# Mutating a nanobody against a KTSC domain protein

The target is a KTSC domain-containing protein from Bacillaceae, possibly one domain of it, and the binder is a 118-residue nanobody.

Target sequence: MQLQAINSSKIEAVGYDNNGMILRLKFKYITCDYYEVPSEVYRNFMAASSKNGYFTKHIKNSYRYCIV

Starting nanobody: QVQLQESGGGLVQPGGSLRLSCIASGRIFSIADMGWFRQVPGKERTFVSGIDWSGGITYYVNSVKGRFTISRDRAKNTVYLQMNSLKPEDTAVYYCAAFVDGPDDIYWGQGTQVTVSS

The two are predicted to dock like this:
Amino acid sequence: MQLQAINSSKIEAVGYDNNGMILRLKFKYITCDYYEVPSEVYRNFMAASSKNGYFTKHIKNSYRYCIV
Amino acid sequence: QVQLQESGGGLVQPGGSLRLSCIASGRIFSIADMGWFRQVPGKERTFVSGIDWSGGITYYVNSVKGRFTISRDRAKNTVYLQMNSLKPEDTAVYYCAAFVDGPDDIYWGQGTQVTVSS
């Protein structure tokens, strides 16, 4: 999964595996895989004016994750 | 508000063992995922091990898996890192970390030096 850099104070890069429905978020010190993330959520995250805000509201506590 | 205090570092020979402790103050221990990071001078802190708020899920970087064990004692507000089979490449300052509001918001301790050398 290839990561792309984004403009966010907390999230440095993002990748999405559409087949696996895995959202990978790179923070400054750790990278996390969020599971069973619909592609609509990924697209809305990428379109959000505040990626930290979208993550906090819609992703952080809505999907299981693992540190990778 | 959030205070973490590490202890247990020191000088040890290759193949030896150390147990690091991190005491968390305040209410955050019961709700925070906890972890250990390490830092070599001139480089960024890197993840070593983590444990979720309940203690049921643990994480390890591949280079320490099988050698290091993270645990927590909720009664003592303490997280431990048992380090066995230590190698010179494990030499670093080890930092306790609290993930109070997820992986994007980390609180740090002051660090404890671990040196593995003959």
């Amino acid at each position: 999964m290839q990561l792309q850099a984004i403009n966010s104070s907390k999230i440095e890069a993002v990748g999405y595996d559409n087949n696996g429905m895995i959202l990978r978020l790179k923070f400054k010190y750790i990278t996390c895989d969020y599971y069973e993330v619909p592609s609509e959520v990924y697209r809305n995250f990428m379109a959000a004016s505040s990626k930290n805000g979208y993550f906090t509201k819609h992703i952080k506590n809505s999907y299981r994750y693992c540190i990778v | 508000q959030v205070q973490l205090q590490e202890s247990g570092g020191g000088l040890v020979q290759p193949g030896g063992s150390l147990r690091l402790s991190c005491i968390a103050s305040g209410r955050i221990f019961s709700i925070a995922d906890m972890g250990w990071f390490r830092q070599v001078p001139g480089k960024e802190r890197t993840f070593v091990s983590g444990i979720d708020w309940s203690g049921g899920i643990t994480y390890y970087v591949n280079s320490v898996k099988g050698r290091f064990t993270i645990s927590r004692d909720r009664a003592k507000n303490t997280v431990y890192l048992q380090m066995n089979s230590l190698k010179p490449e494990d030499t670093a300052v080890y930092y306790c970390a609290a993930f109070v509001d997820g992986p994007d918001d980390i609180y740090w301790g002051q660090g404890t030096q671990v040196t593995v050398s003959s």

The site on the target includes strand residues Cys32, Tyr34, Tyr65, Cys66 and Ile67, helix residues Phe55 and Thr56, and loop residues Lys10, Phe27, Lys28, Tyr29, Ile30, Lys60 and Asn61. Numbering runs sequentially along each chain, without an antibody scheme.

All structures and binding outcomes here are computed rather than measured. Each mutant is made from the template, the best nanobody so far, and every mutated residue belongs to the binder.

## 1. Y59L + G102D + P103F

The starting nanobody has no reliable placement on the target, so its contacts are unknown. What happens when Tyr59 in CDR2 becomes leucine, while Gly102 and Pro103 in CDR3 become aspartate and phenylalanine?

Result: Computed binding goes down, and the template stays. The mutant cannot be placed reliably either, so no contacts explain the drop.

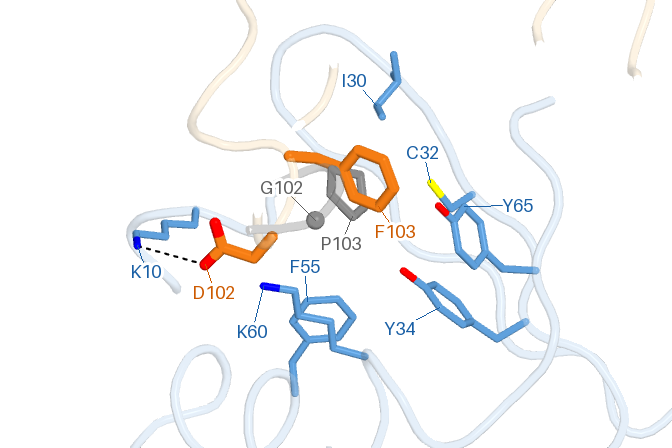
P103F and G102D, with old side chains in gray, new ones in orange, and target residues, including Tyr34, Phe55 and Lys60, in blue. Here and below, any dashes link polar atoms that lie close in one sampled model; the text follows the consensus of the predictions, so the two can differ.

## 2. P103L + D105Y

How does CDR3 fare with a more hydrophobic pair, leucine and tyrosine, in place of Pro103 and Asp105?

Result: The mutant is predicted to bind worse and is set aside. Its position remains uncertain, as does the cause.

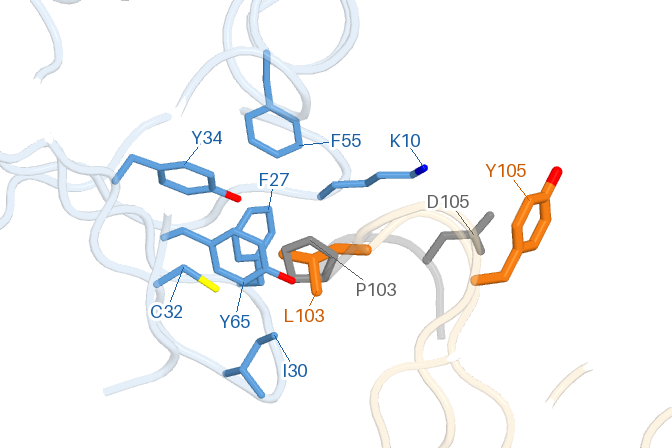
P103L and D105Y with target residues including Lys10, Phe27 and Tyr34.

## 3. Y59F + G102T + I106Q

Tyr59 loses its hydroxyl, while CDR3 takes a branched threonine for Gly102 and a polar glutamine for Ile106. Which way does the prediction move?

Result: Predicted affinity falls, and the template is unchanged. There is no dependable interface from which to read a reason.

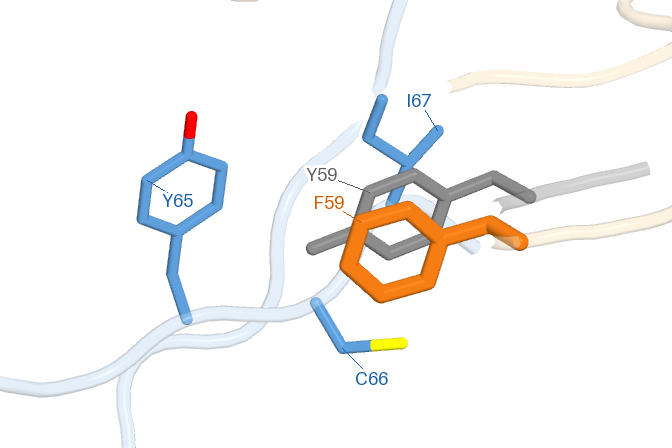
Y59F with target Tyr65, Cys66 and Ile67.

## 4. P103V + D104R

What follows from replacing Pro103 with valine and reversing the charge of its neighbor Asp104?

Result: This mutant scores below the template and is dropped. Its placement is unresolved, so the loss cannot be traced to either mutation.

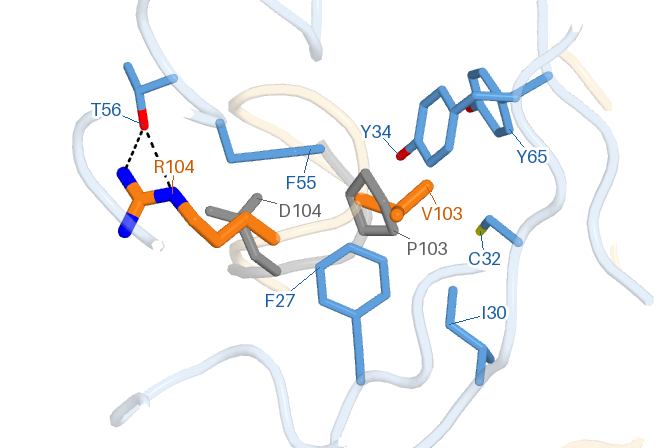
P103V and D104R with target residues including Phe27, Phe55 and Thr56.

## 5. D101N + G102R + P103L

Three consecutive CDR3 residues change, removing an acid, adding a base and replacing the proline. How does this more positive loop compare?

Result: It makes a poorer predicted binder, again without a settled position, and is not kept. Glycine and proline strongly influence backbone shape, so altered loop geometry is one possible cause.

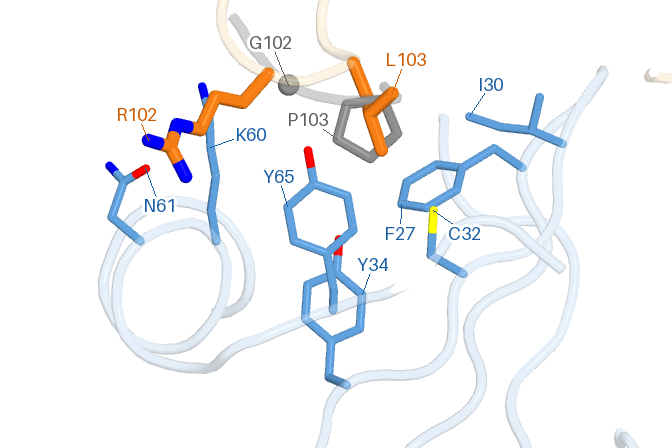
P103L and G102R with target residues including Lys60, Asn61 and Tyr65.

## 6. F99L + D101G

What if two CDR3 residues shrink, Phe99 to leucine and Asp101 to glycine?

Result: Computed binding is about the same, so the template stays. How the nanobody sits is still unclear.

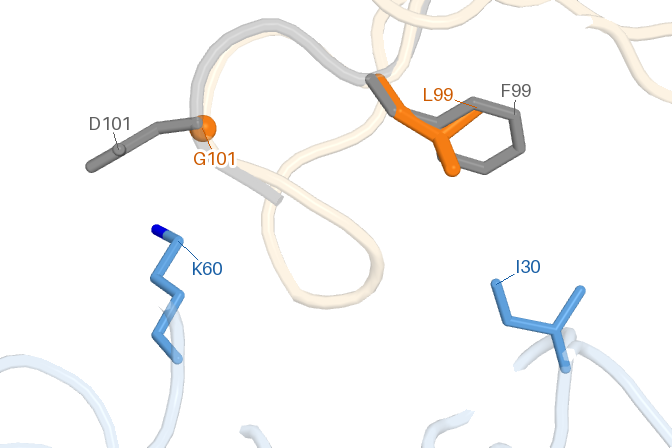
D101G and F99L with target Ile30 and Lys60.

## 7. A32N + Y59V

Ala32 in CDR1 gains an amide, and Tyr59 in CDR2 gives way to a compact valine. What is the effect?

Result: Predicted affinity holds roughly level, with no trustworthy contacts to inspect. Neither mutation is adopted here.

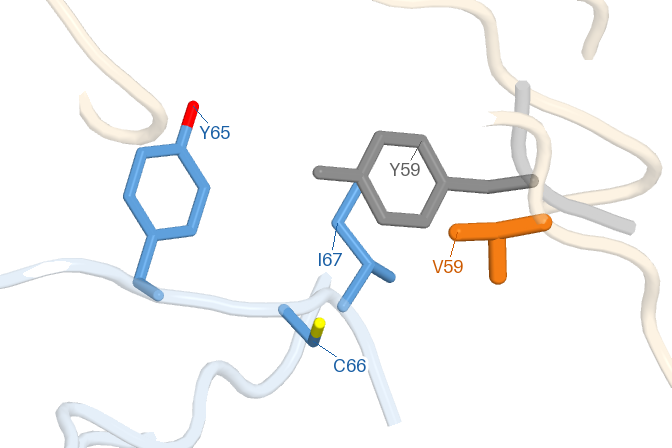
Y59V with target Tyr65, Cys66 and Ile67.

## 8. Y59V + F99L

How does the nanobody respond when the aromatic Tyr59 and Phe99 both become smaller aliphatic residues?

Result: The mutant scores about even with the template, and its placement stays uncertain. The starting sequence remains the template.

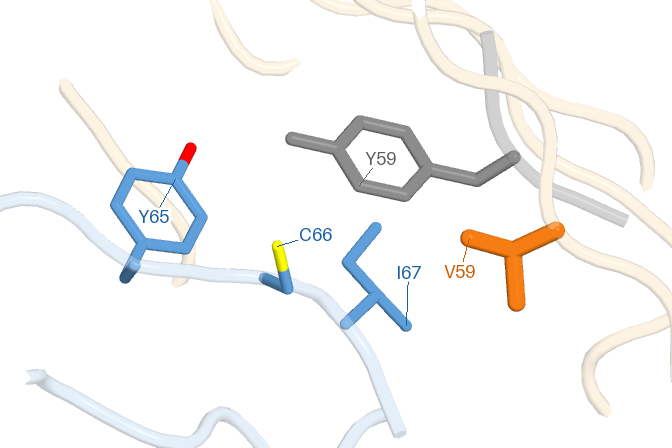
Y59V beside target residues Tyr65, Cys66 and Ile67.

## 9. A32N + F99L + D105N

Asparagine at 32 and leucine at 99 now come together, and Asp105 in CDR3 becomes a neutral amide. What does this combination do?

Result: Computed binding goes up, and this mutant becomes the template. It takes a defined position, with Leu99 against target Ile30, Asn105 hydrogen-bonded to target Lys10, and Asn32 grazing target Tyr65. Leucine plausibly suits its nonpolar partner. D105N is the only mutation not tried before, but the gain could depend on the combination.

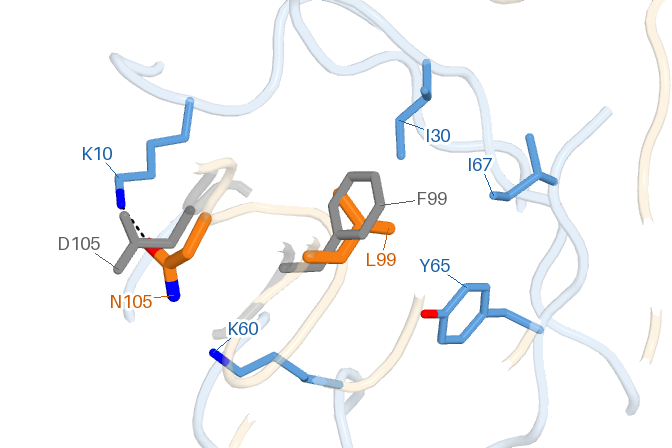
F99L and D105N with target residues including Lys10 and Ile30.

## 10. Y59R + L99K + D104Y

Tyr59 rests on target Cys66 and Ile67, and Leu99 on target Ile30. Asp104 forms a salt bridge with target Lys60, makes a backbone hydrogen bond to target Lys10, and lies against target Lys10, Phe27 and Phe55. What happens when they become arginine, lysine and tyrosine?

Result: Predicted affinity falls steeply, and the template stays. The mutant has no dependable placement. Likely contributors are a charge beside hydrophobic target Ile30 and the removal of an acid near two target lysines.

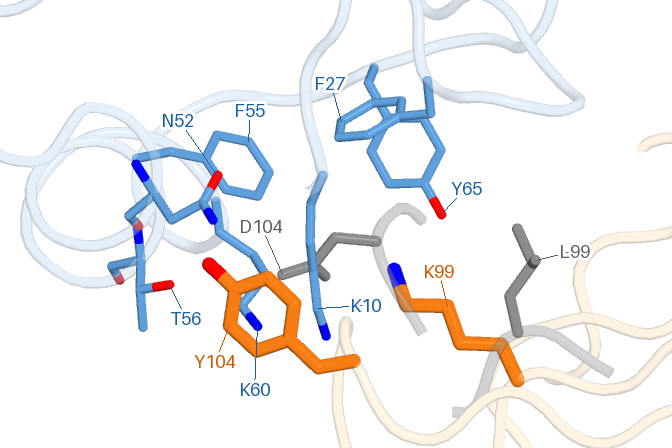
D104Y and L99K overlaid on the template's pose, with target residues including Lys10, Phe55 and Lys60.

## 11. Y59F + L99Y

Tyr59, against target Cys66 and Ile67, loses its hydroxyl, and Leu99, against target Ile30, becomes tyrosine. How do these rings fare?

Result: The mutant is predicted to bind worse and is discarded. Its position becomes uncertain. An aromatic ring may fit poorly at 99, although the effect of Y59F cannot be separated out.

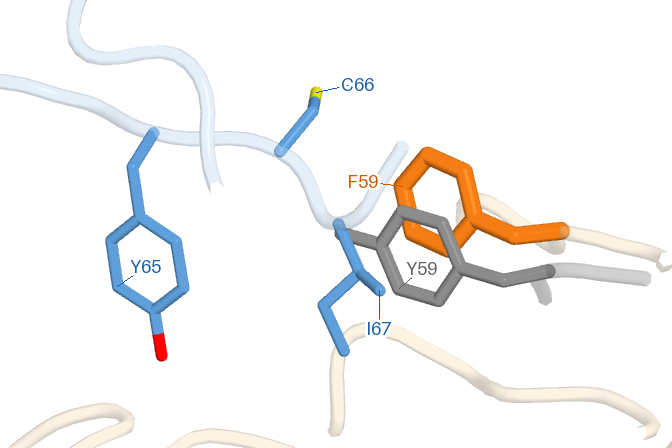
Y59F beside target Tyr65, Cys66 and Ile67.

## 12. I57R + Y59V + D101G

In CDR2, Ile57 has no consistent partner and Tyr59 touches target Cys66 and Ile67. In CDR3, Asp101 makes a backbone hydrogen bond to target Lys60. What do arginine, valine and glycine do in their places?

Result: Predicted affinity rises sharply, giving a new template. Arg57 lies against target Cys66 and hydrogen-bonds to the backbone of target Ile67. Val59 meets target Ile67 and Val68, while Gly101 only brushes target Lys60 and Asn61.

Elsewhere, binder Asp33 and Leu99 gain contact with target Ile67, and binder Pro103 with target Tyr34. Binder Asp104 and Asn105 give up their earlier contacts with target Lys10, though Asp104 now has a salt bridge to it. The smaller residues may let the nanobody settle against the target strand while arginine reaches its backbone. Y59V and D101G appeared in neutral mutants before, so any benefit from them probably depends on context.

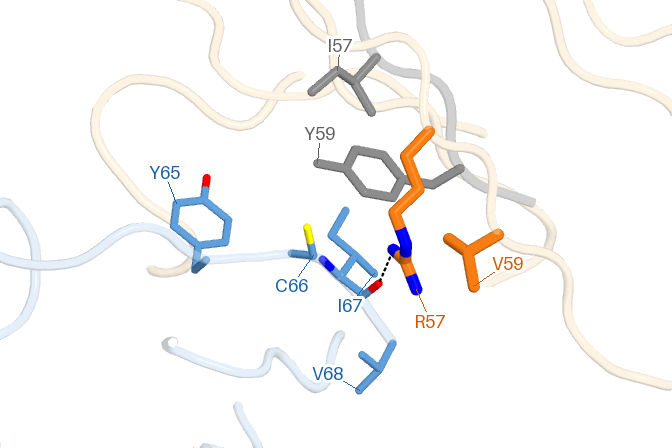
Y59V and I57R with target Tyr65, Cys66, Ile67 and Val68.

## 13. G55S + R57I + V59Y

Arg57 engages target Cys66 and Ile67, and Val59 touches target Ile67 and Val68. What if both revert, while CDR2's Gly55, which has no regular partner, becomes serine?

Result: The mutant scores far below the template and is dropped. Ser55 and Ile57 make no lasting contact, and Tyr59 touches target Cys66. Binder Asp33 and Leu99 lose target Ile67, and binder Pro103 trades target Tyr34 for Ile30. This suggests that CDR2 influences how the other loops sit.

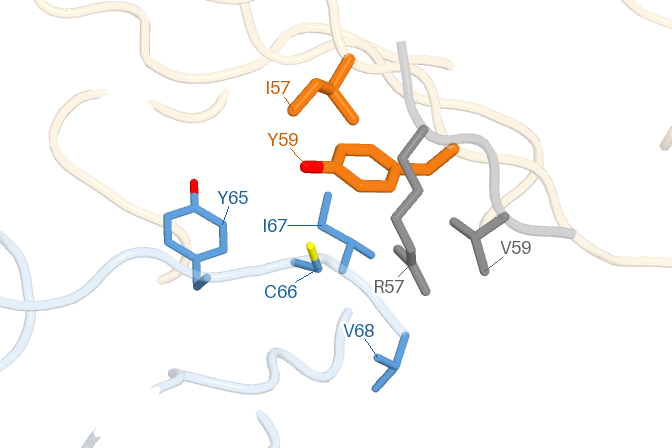
V59Y and R57I with target Tyr65, Cys66, Ile67 and Val68.

## 14. D33A + G102W + I106D

Asp33 in CDR1 hydrogen-bonds to target Tyr65 and touches target Ile67. Gly102 skims target Lys60 and Tyr65, and Ile106 leans on target Tyr29. How do alanine, tryptophan and aspartate compare?

Result: Computed binding goes down heavily, and the template stands. The nanobody can no longer be placed reliably. Lost contacts at 33, crowding at 102 or a charge facing an aromatic ring at 106 could each contribute.

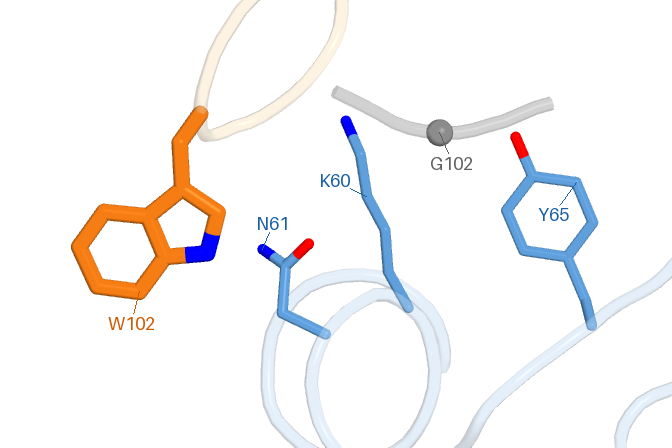
G102W overlaid on the template's pose, with target Lys60, Asn61 and Tyr65.

## 15. V59I + D104L + I106L

Asp104 forms salt bridges with target Lys10 and Lys60, beside target Phe27 and Phe55. What happens if it becomes leucine, with conservative swaps at Val59 (on target Ile67 and Val68) and Ile106 (on target Tyr29)?

Result: This is a much poorer predicted binder, with no secure position, and it is not kept. Leucine might suit the phenylalanines but cannot pair with the lysines. That is a plausible cause, though the other swaps may also matter.

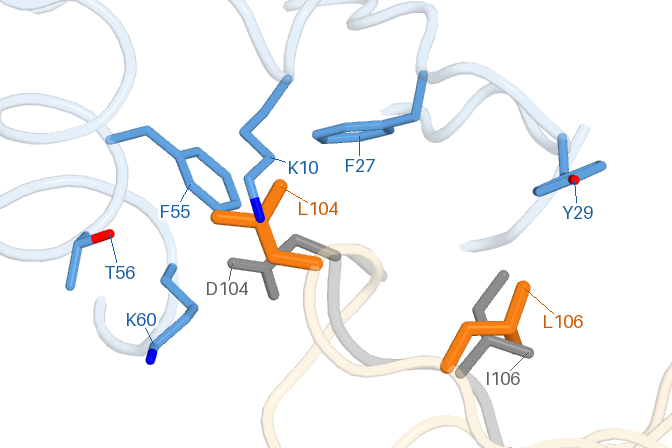
D104L and I106L with target residues including Lys10, Tyr29 and Lys60.

## 16. R57I + V59Y + G101N

Arg57 and Val59, which together span target Cys66 to Val68, revert again. What is the outcome when Gly101, in light contact with target Lys60 and Asn61, also becomes asparagine?

Result: Predicted affinity falls a long way, leaving the template in place. Tyr59 touches target Cys66 and Ile67, and Asn101 makes a backbone hydrogen bond to target Lys60, but Ile57 finds no stable partner. Binder Leu99 loses target Ile67, and binder Pro103 loses target Tyr34. The resemblance to mutant 13 points to the shared CDR2 pair, without separating 57 from 59.

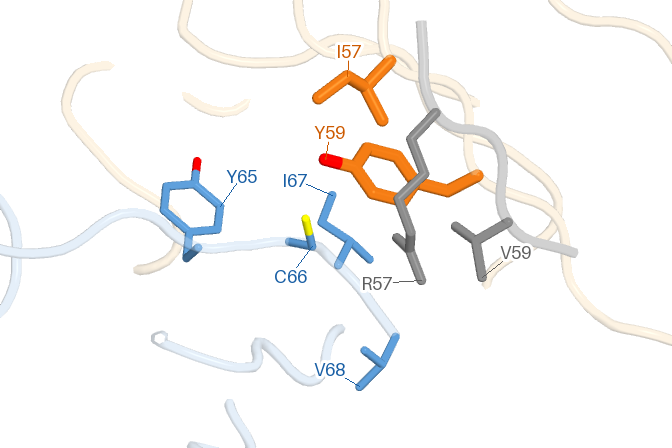
V59Y and R57I beside target Tyr65, Cys66, Ile67 and Val68.

## 17. I28T + D33W

In CDR1, Ile28 makes no consistent contact, while Asp33 hydrogen-bonds to target Tyr65 and touches target Ile67. What do threonine and a bulky tryptophan bring?

Result: The mutant is predicted to bind better and becomes the template. Trp33 rests on target Ile67, and binder Asn32 takes over hydrogen bonding to target Tyr65. Binder Phe37, Phe47 and Arg57 lose their packing against target Ile30, Ile67 and Cys66, respectively. Thr28 has no regular partner, so a better nonpolar match at 33 is the likelier explanation, though D33W is not tested alone.

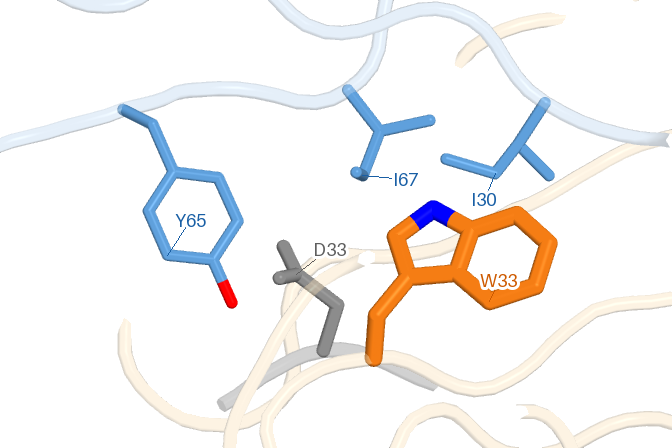
D33W with target Ile30, Tyr65 and Ile67.

## 18. L99G + I106L

Leu99 contacts target Ile30 and Ile67, and Ile106 just reaches target Tyr29. What happens when the first loses its side chain and the second becomes leucine?

Result: Computed binding goes down sharply, and the template stays. Gly99 makes no lasting contact, and binder Asn32 loses its hydrogen bond to target Tyr65. Leu106 settles on target Tyr29, binder Trp33 and Phe37 gain target Ile30, and Trp33 also meets target Tyr65. These additions apparently cannot replace a leucine bridging two isoleucines.

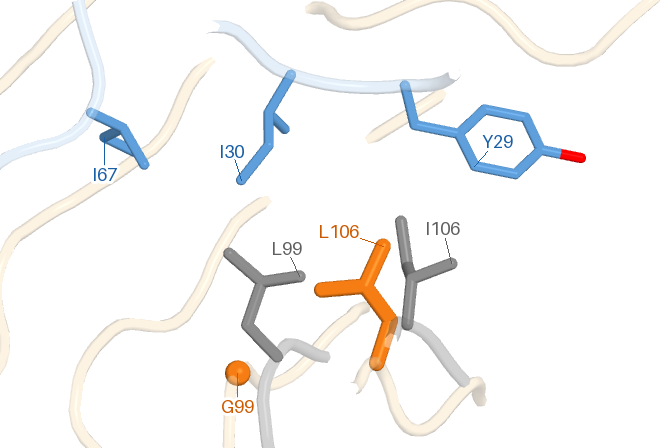
L99G and I106L with target Tyr29, Ile30 and Ile67.

## The final design

Mutant 17 is the best overall, carrying I28T + A32N + D33W + I57R + Y59V + F99L + D101G + D105N. It is predicted to bind far better than the start, with moderate confidence in the modelled interface.

Final sequence: QVQLQESGGGLVQPGGSLRLSCIASGRTFSINWMGWFRQVPGKERTFVSGIDWSGGRTVYVNSVKGRFTISRDRAKNTVYLQMNSLKPEDTAVYYCAALVGGPDNIYWGQGTQVTVSS

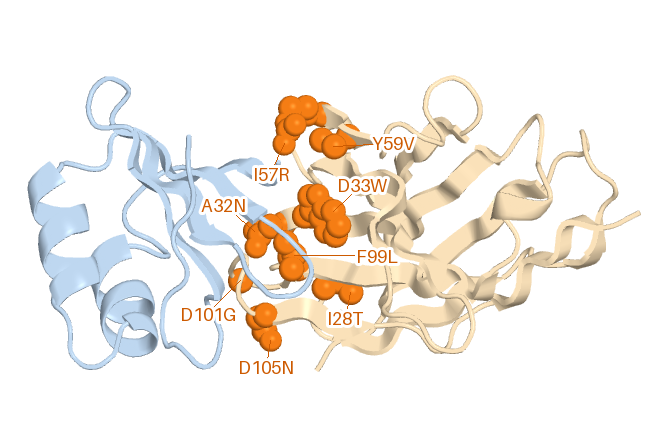
The whole final complex, with the target in pale blue, the binder in pale orange, and side chains that differ from the start as orange spheres.

## What this target wants from a binder

Every mutant combines mutations, so preferences at single positions are inferences. The predictions favor nonpolar cover for target Ile30 and Ile67, from a leucine at binder position 99 that touches both and a tryptophan at 33 on Ile67. In CDR2 they favor a long hydrogen-bond donor, Arg57, reaching the backbone of target Ile67. It comes paired with a small Val59, which is not itself among the final interface's main contacts.

In CDR3, the predictions favor keeping Pro103, which nestles among target Phe27, Cys32, Tyr34, Phe55 and Tyr65, and the acidic Asp104, which pairs with target Lys10 and Lys60. Binder Asn32 supplies a polar partner for target Tyr65, and the binder's framework residues Phe37, Arg45 and Trp108 gather around target Tyr29.

The predictions argue against glycine, lysine or tyrosine at binder position 99, and against restoring Ile57 and Tyr59 together. Every mutant that replaces binder Gly102, Pro103, Asp104 or Ile106 also scores below its template, which favors leaving those residues as they are.